# Side-chain swaps in a nanobody against a DUF2199 protein

The target is a bacterial DUF2199 domain-containing protein.

Target sequence: MTKASSQSGFLCATCGKYHDELPMEFGANAPAMLANVPEAERQDRCELTDDLCVIDEEFFFIRGCLELPVVDHDDPFIWGVWASLSKESFMRCHEIWQQAGREAQPPFFGWLSTSLPLYPDTLNLKTQVHTRRVGERPFIELEPTEHPLAIEQRSGITMGRVREIAGALLHL

Starting nanobody, numbered sequentially along the chain: QLQLVESGGGLVQAGGSLRLSCTASGSADVMGWFRQGPGKEREFVAVIIIEGGLIYYVDSVKGRFTISRDNAKNTLYLQMNSLKSEDTAVYYCAAKDTLEQEDYYWGKGTRVTVSS

All structures and binding outcomes here are computed, and none has been measured.

## Design 1: Gly53 to Val and Leu99 to Trp

The binder's Gly53, in the CDR2 loop, grazes target Gly27, Ala28 and Asn29, while its Leu99, in CDR3, rests on target Pro117. In silico, swapping them to Val and Trp makes affinity decline sharply relative to the starting design, which remains the running best.

The variant has no reliable bound structure. Both swaps add bulk and valine restricts the backbone, so either could be responsible.

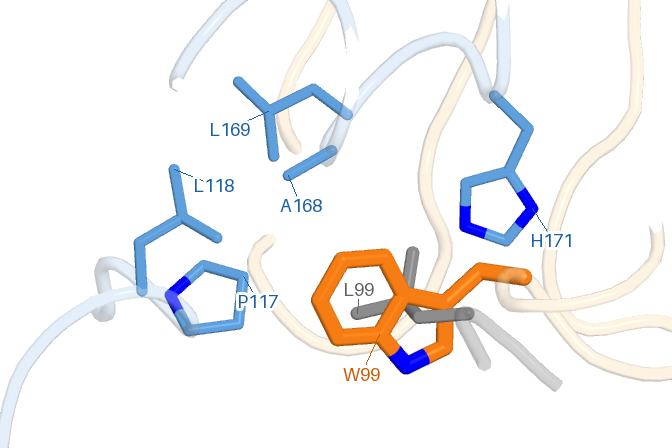
Leu99 to Trp, with the old side chain gray, the new one orange, and target residues including Pro117, Leu169 and His171 blue. In every panel, a dashed line is a polar contact in that particular model; the discussion ignores those that don't recur across predictions.

## Design 2: Leu54 to Trp

The binder's Leu54, in CDR2, lies against target Trp79, Leu116 and Pro117. The Trp variant loses much of its predicted affinity and is dropped.

It cannot be placed confidently on the target. This hydrophobic patch probably has room for leucine but not for an indole ring.

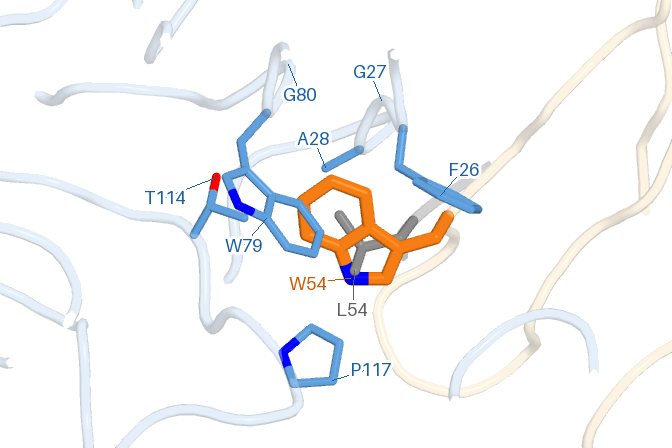
Leu54 to Trp, near target Phe26, Trp79 and Pro117.

## Design 3: Val47 to Trp

Just before CDR2, the binder's Val47 touches target Leu170. The way I read the prediction, Val47 to Trp is a non-event for binding, so valine stays.

Trp47 contacts target Leu169 and Leu172 and hydrogen-bonds to the Leu169 backbone. The binder also shifts, with its Leu54 trading target Leu116 for Phe26 and its Ile49 trading target Leu169 for Leu172. Gains and losses plausibly cancel.

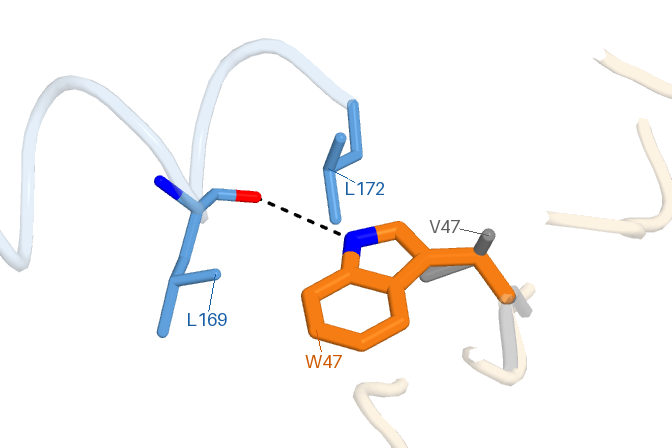
Val47 to Trp beside target Leu169 and Leu172, with the old binder laid onto the new pose.

## Design 4: Lys96 to Arg and Glu102 to Lys

Both of these CDR3 residues meet target His171, Lys96 by packing and Glu102 through a backbone hydrogen bond. With Arg and Lys in their places, binding is predicted to be maintained, and the running best is unchanged.

Both new residues lie against His171, and Arg96 hydrogen-bonds to it. However, binder Tyr56 leaves target Leu170 and binder Leu99 leaves target Pro117, which may offset any benefit.

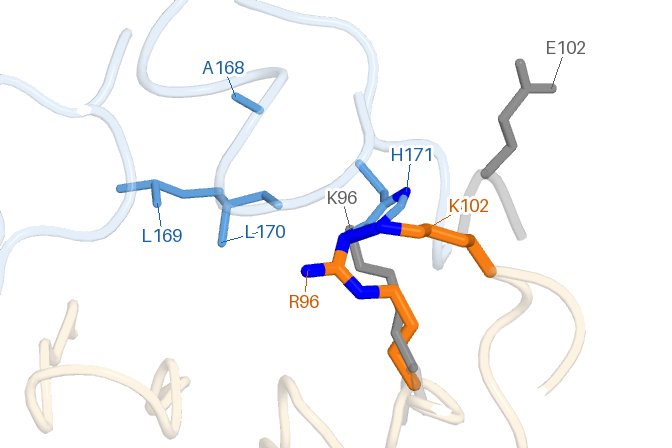
Lys96 to Arg and Glu102 to Lys, beside target Ala168 through His171.

## Design 5: Ile49 to Leu

The binder's Ile49, in CDR2, sits against target Leu169. What the swap to Leu produces is far weaker predicted binding, so it is discarded.

No dependable pose emerges. Because the two side chains are equal in size, shape is the likely issue: isoleucine's branch near the backbone may support the loop or its fit.

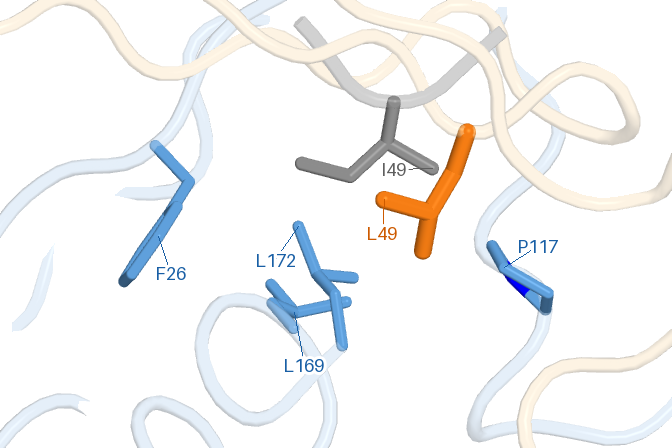
Ile49 to Leu, with target Phe26, Pro117, Leu169 and Leu172.

## Design 6: Ile49 to Leu and Lys96 to Gln

The same swap beside target Leu169 now comes with Gln replacing binder Lys96, which touches target His171. Computed affinity falls far below that of the running best, and neither swap is kept.

Again the bound arrangement is uncertain. Leu49 alone does similar damage, so we learn little about Gln96.

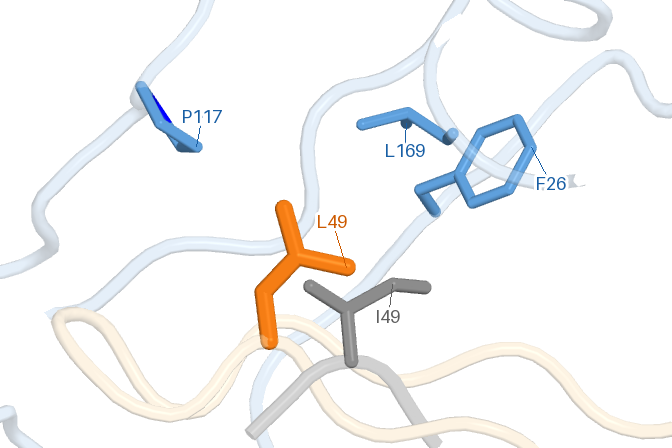
Ile49 to Leu, with target Phe26, Pro117 and Leu169.

## Design 7: Ile55 to Leu and Tyr56 to Leu

At the end of CDR2, binder Ile55 pairs its backbone with target Gly27 and touches Asn29. Binder Tyr56 covers target Pro23, Phe26 and Leu170. The double-leucine variant suffers a large loss of predicted affinity and is set aside.

There is no trustworthy complex to inspect. Leu55 might disturb the backbone pairing, or Leu56 might replace the aromatic ring poorly, but the effects cannot be separated.

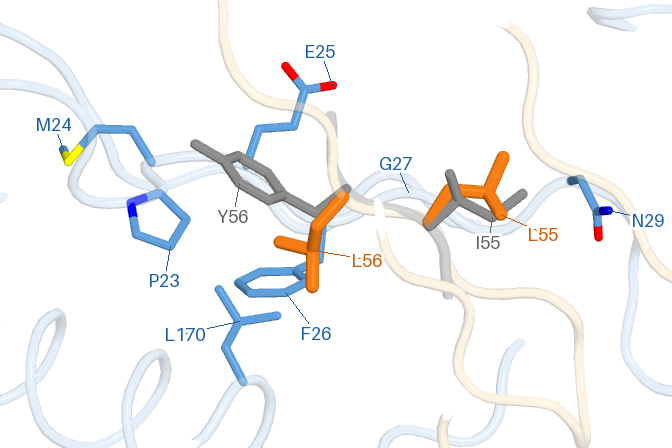
Ile55 to Leu and Tyr56 to Leu, laid onto the earlier pose near target Pro23, Phe26, Gly27, Asn29 and Leu170.

## Design 8: Glu51 to Gln

The binder's Glu51, in CDR2, hydrogen-bonds to target Ser115 and leans on Pro117. As I see it, Glu51 to Gln is a predicted gain for binding, and this design becomes the running best.

Gln51 keeps those contacts, packs against Ser115 and adds a hydrogen bond to the target's Leu116 backbone. A likely reason is that an amide can donate to a backbone carbonyl, which a carboxylate cannot. Elsewhere, binder Leu54 reaches target Phe26 and binder Tyr56 bonds to target Glu21, while binder Leu99 leaves Pro117.

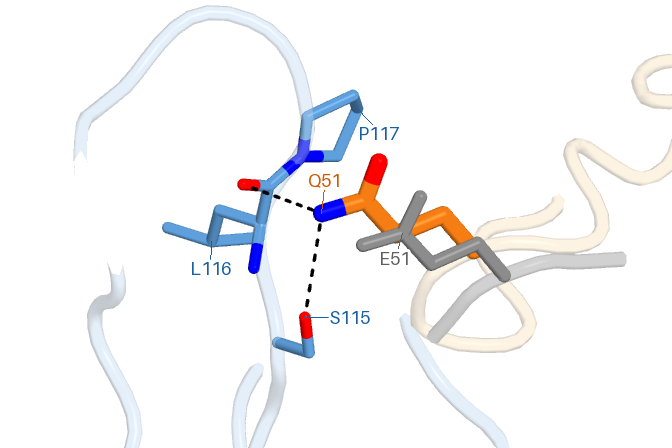
Glu51 to Gln, with target Ser115, Leu116 and Pro117.

## Design 9: Glu102 to Lys and Tyr104 to Trp

In CDR3, binder Glu102 now only brushes target Thr14 and His171. Binder Tyr104 hydrogen-bonds to the target's Leu170 backbone and rests on His171 and Leu172. With both swaps applied, binding is expected to be greatly reduced, so the running best stands.

Lys102 packs and pairs backbones with target Leu172. Trp104 touches Leu170 but loses tyrosine's hydrogen bond, which may be costly. Binder Tyr56 also loses its bond to target Glu21.

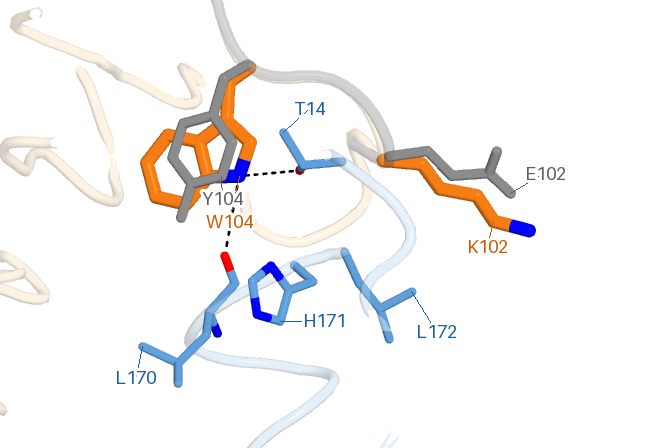
Glu102 to Lys and Tyr104 to Trp, with target Thr14 and Leu170 through Leu172.

## Design 10: Glu102 to Lys

Here the only swap is at binder Glu102, on the fringe of target Thr14 and His171. What Lys produces is essentially unaltered predicted binding, and it is not carried forward.

Lysine makes the same faint contacts, so charge seems to matter little here. This points to Trp104, alone or in combination, as the liability in Design 9.

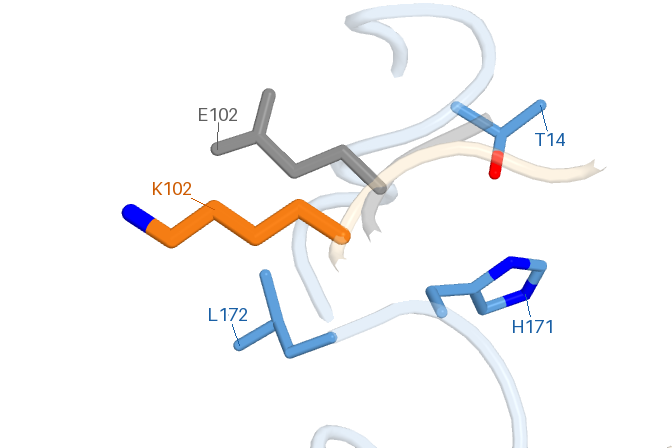
Glu102 to Lys, with target Thr14, His171 and Leu172.

## Design 11: Tyr104 to His

Binder Tyr104, which engages target Leu170 through Leu172, takes a smaller ring. In silico, the His variant's affinity declines relative to the running best, so tyrosine stays.

His104 retains only the Leu172 contact, and despite some gains nearby, binder Tyr56 loses target Glu21. Both replacements at 104 lack the bond to Leu170, suggesting that tyrosine's hydroxyl and reach matter.

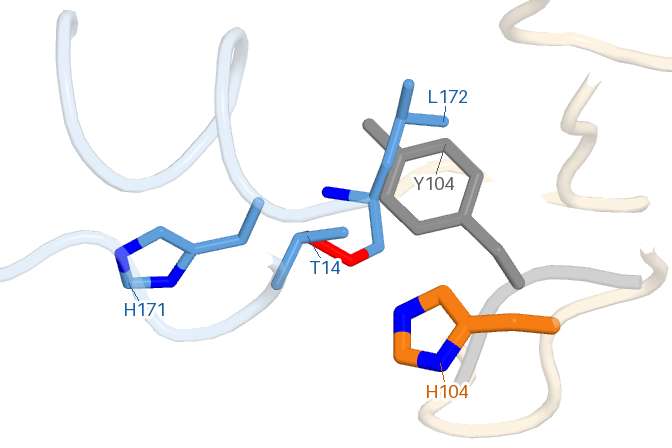
Tyr104 to His near target Thr14, His171 and Leu172, with the old binder laid onto the new pose.

## Design 12: Glu100 to Arg and Gln101 to Ala

In the binder's CDR3, Glu100 skims target His171 and Gln101 makes a backbone hydrogen bond with it. The variant carrying Arg and Ala loses predicted affinity and is not kept.

Arg100 only grazes target Leu118 and Ala168, Ala101 has no lasting contact, and binder Tyr56 loses target Glu21. Either the charge reversal or the lost bonds could account for the decline.

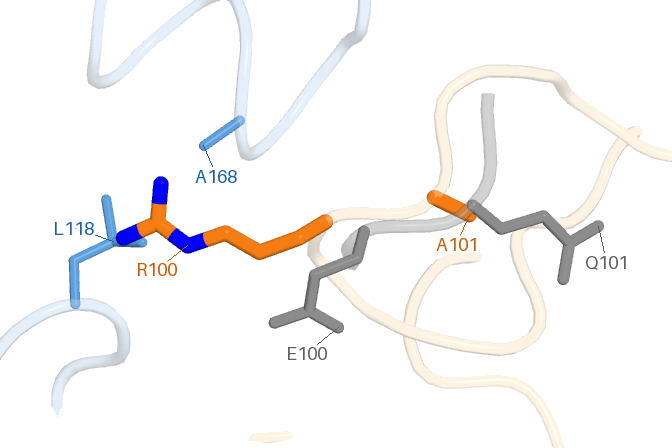
Glu100 to Arg and Gln101 to Ala, with target Leu118 and Ala168.

## Design 13: Glu100 to Lys

Binder Glu100, in light contact with target His171, now changes alone. To my eye, the prediction makes Glu100 to Lys a loss for binding, and glutamate remains.

Lys100 finds no steady partner. Binder Lys96 gains a bond to the His171 backbone, but binder Gln51 and Tyr56 lose theirs to target Leu116 and Glu21. Positive charge at 100 may hurt indirectly, though local contacts do not explain how.

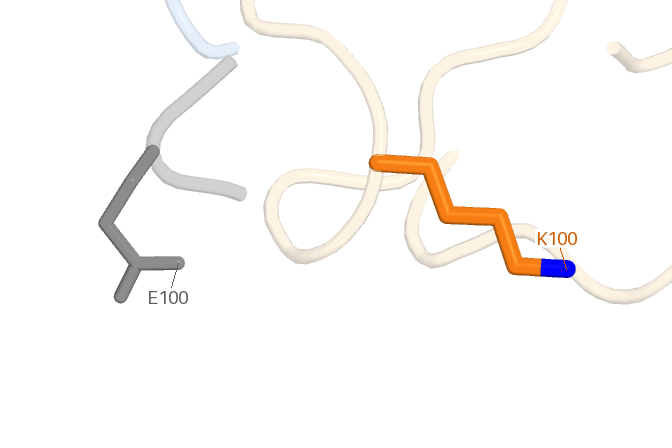
Glu100 to Lys, with the old binder laid onto the new pose and no target residue close enough to draw.

## Design 14: Lys96 to Arg and Glu102 to Lys

The pair from Design 4 returns, now alongside Gln51. Beforehand, binder Lys96 rests on target His171, and binder Glu102 hardly reaches target Thr14 and His171. With both swaps applied, modelled binding is enhanced, giving a new running best.

Both new residues pack against His171, and Arg96 hydrogen-bonds to it and to the target's Leu169 backbone. Since Lys102 alone is neutral, arginine's branched hydrogen-bonding group probably contributes, though it may need Lys102. The Leu169 bond is absent in Design 4, a reminder that a swap's effect can depend on its background.

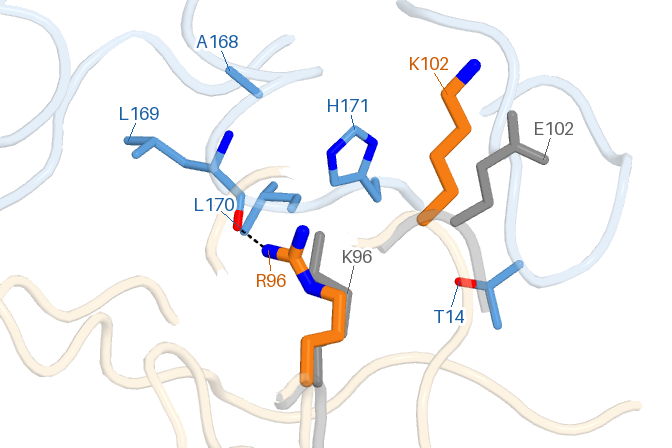
Lys96 to Arg and Glu102 to Lys, with target Thr14 and Ala168 through His171.

## Design 15: Tyr56 to His and Asp97 to Thr

Binder Tyr56 lies on target Pro23, Phe26 and Leu170, whereas Asp97, in CDR3, has no persistent target contact. What these swaps produce is tighter predicted binding, and both join the running best.

His56 keeps Pro23 and Phe26, gives up Leu170 and hydrogen-bonds to the target's Glu25 backbone. Thr97 still lacks a steady contact, and binder Lys102 stops packing against target His171. A compact polar ring may suit this target strand, but Thr97 could also help by shaping its loop, so neither swap earns sole credit.

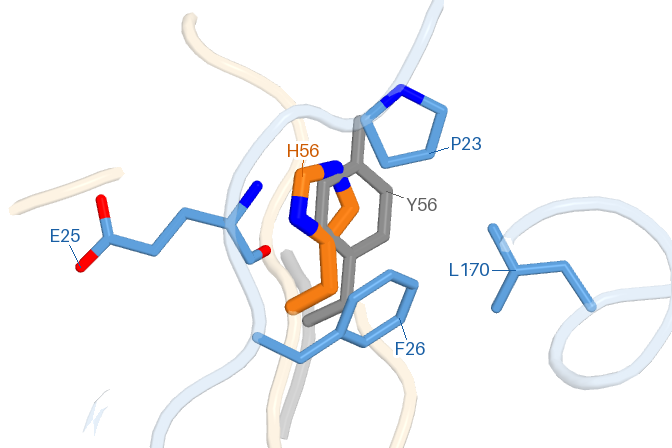
Tyr56 to His, with target Pro23, Glu25, Phe26 and Leu170.

## Design 16: Gly53 to Ser

Binder Gly53 sits lightly against target Gly27, Ala28 and Asn29. In silico, the Ser variant's affinity is on par with the running best, which keeps its glycine.

Ser53 makes the same glancing contacts, and binder Leu54 picks up target Ala28. A small side chain appears tolerable here.

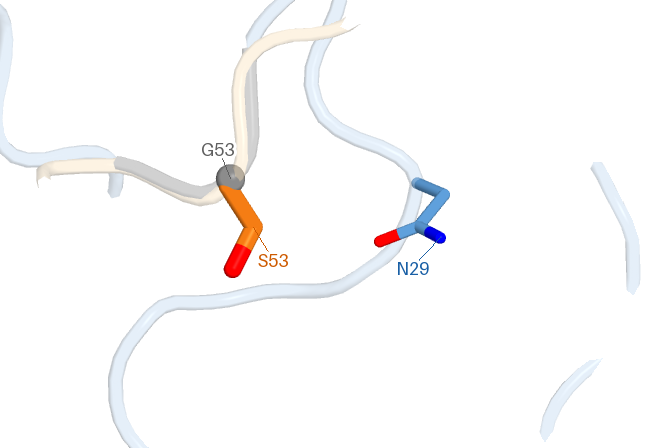
Gly53 to Ser, beside target Asn29.

## The resulting nanobody

The overall best is Design 15, carrying Glu51 to Gln, Tyr56 to His, Lys96 to Arg, Asp97 to Thr and Glu102 to Lys. Its interface is confidently modelled, and its predicted binding is far better than the starting design's.

Final sequence: QLQLVESGGGLVQAGGSLRLSCTASGSADVMGWFRQGPGKEREFVAVIIIQGGLIHYVDSVKGRFTISRDNAKNTLYLQMNSLKSEDTAVYYCAARTTLEQKDYYWGKGTRVTVSS

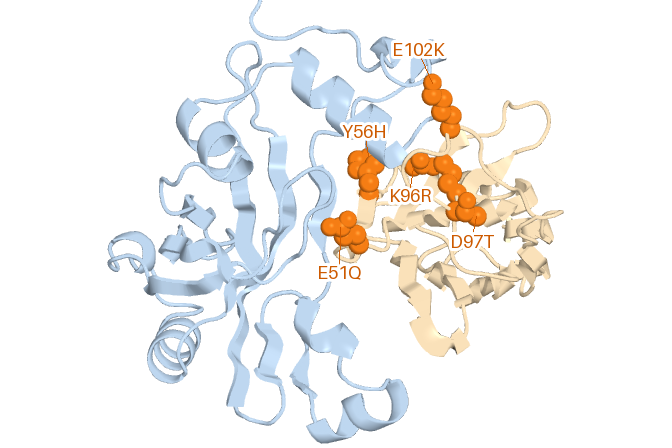
The whole final complex, with the target pale blue, the binder pale orange and the side chains that differ from the start as orange spheres.

## What this target wants from a binder

The predictions favor a binder that combines closely fitted hydrophobic residues with hydrogen bonds to the target's backbone. Around CDR2, they favor Ile49 against target Phe26 and Leu169, Leu54 in the patch around target Trp79, and a neutral amide at 51 facing target Ser115 and Leu116. Binder Gly52 and Ile55 pair backbones with target Ser115 and Gly27. A ring suits position 56, where histidine, tested together with Thr97, reaches the target's Glu25 backbone.

At the target's C-terminal end, binder Phe34 and Phe44 cover target Leu172, and binder Val47 meets target Leu170. The favored hydrogen-bonding side chains are Arg96, introduced with Lys102, and Tyr104, which reach the backbones of target Leu169 and Leu170 respectively.

The predictions argue against Leu at binder position 49, Trp at 54, His or probably Trp at 104, and positive charge at 100. They also disfavor Val53 combined with Trp99, and Leu55 combined with Leu56. Trp47 and Ser53 are tolerated but bring no predicted gain.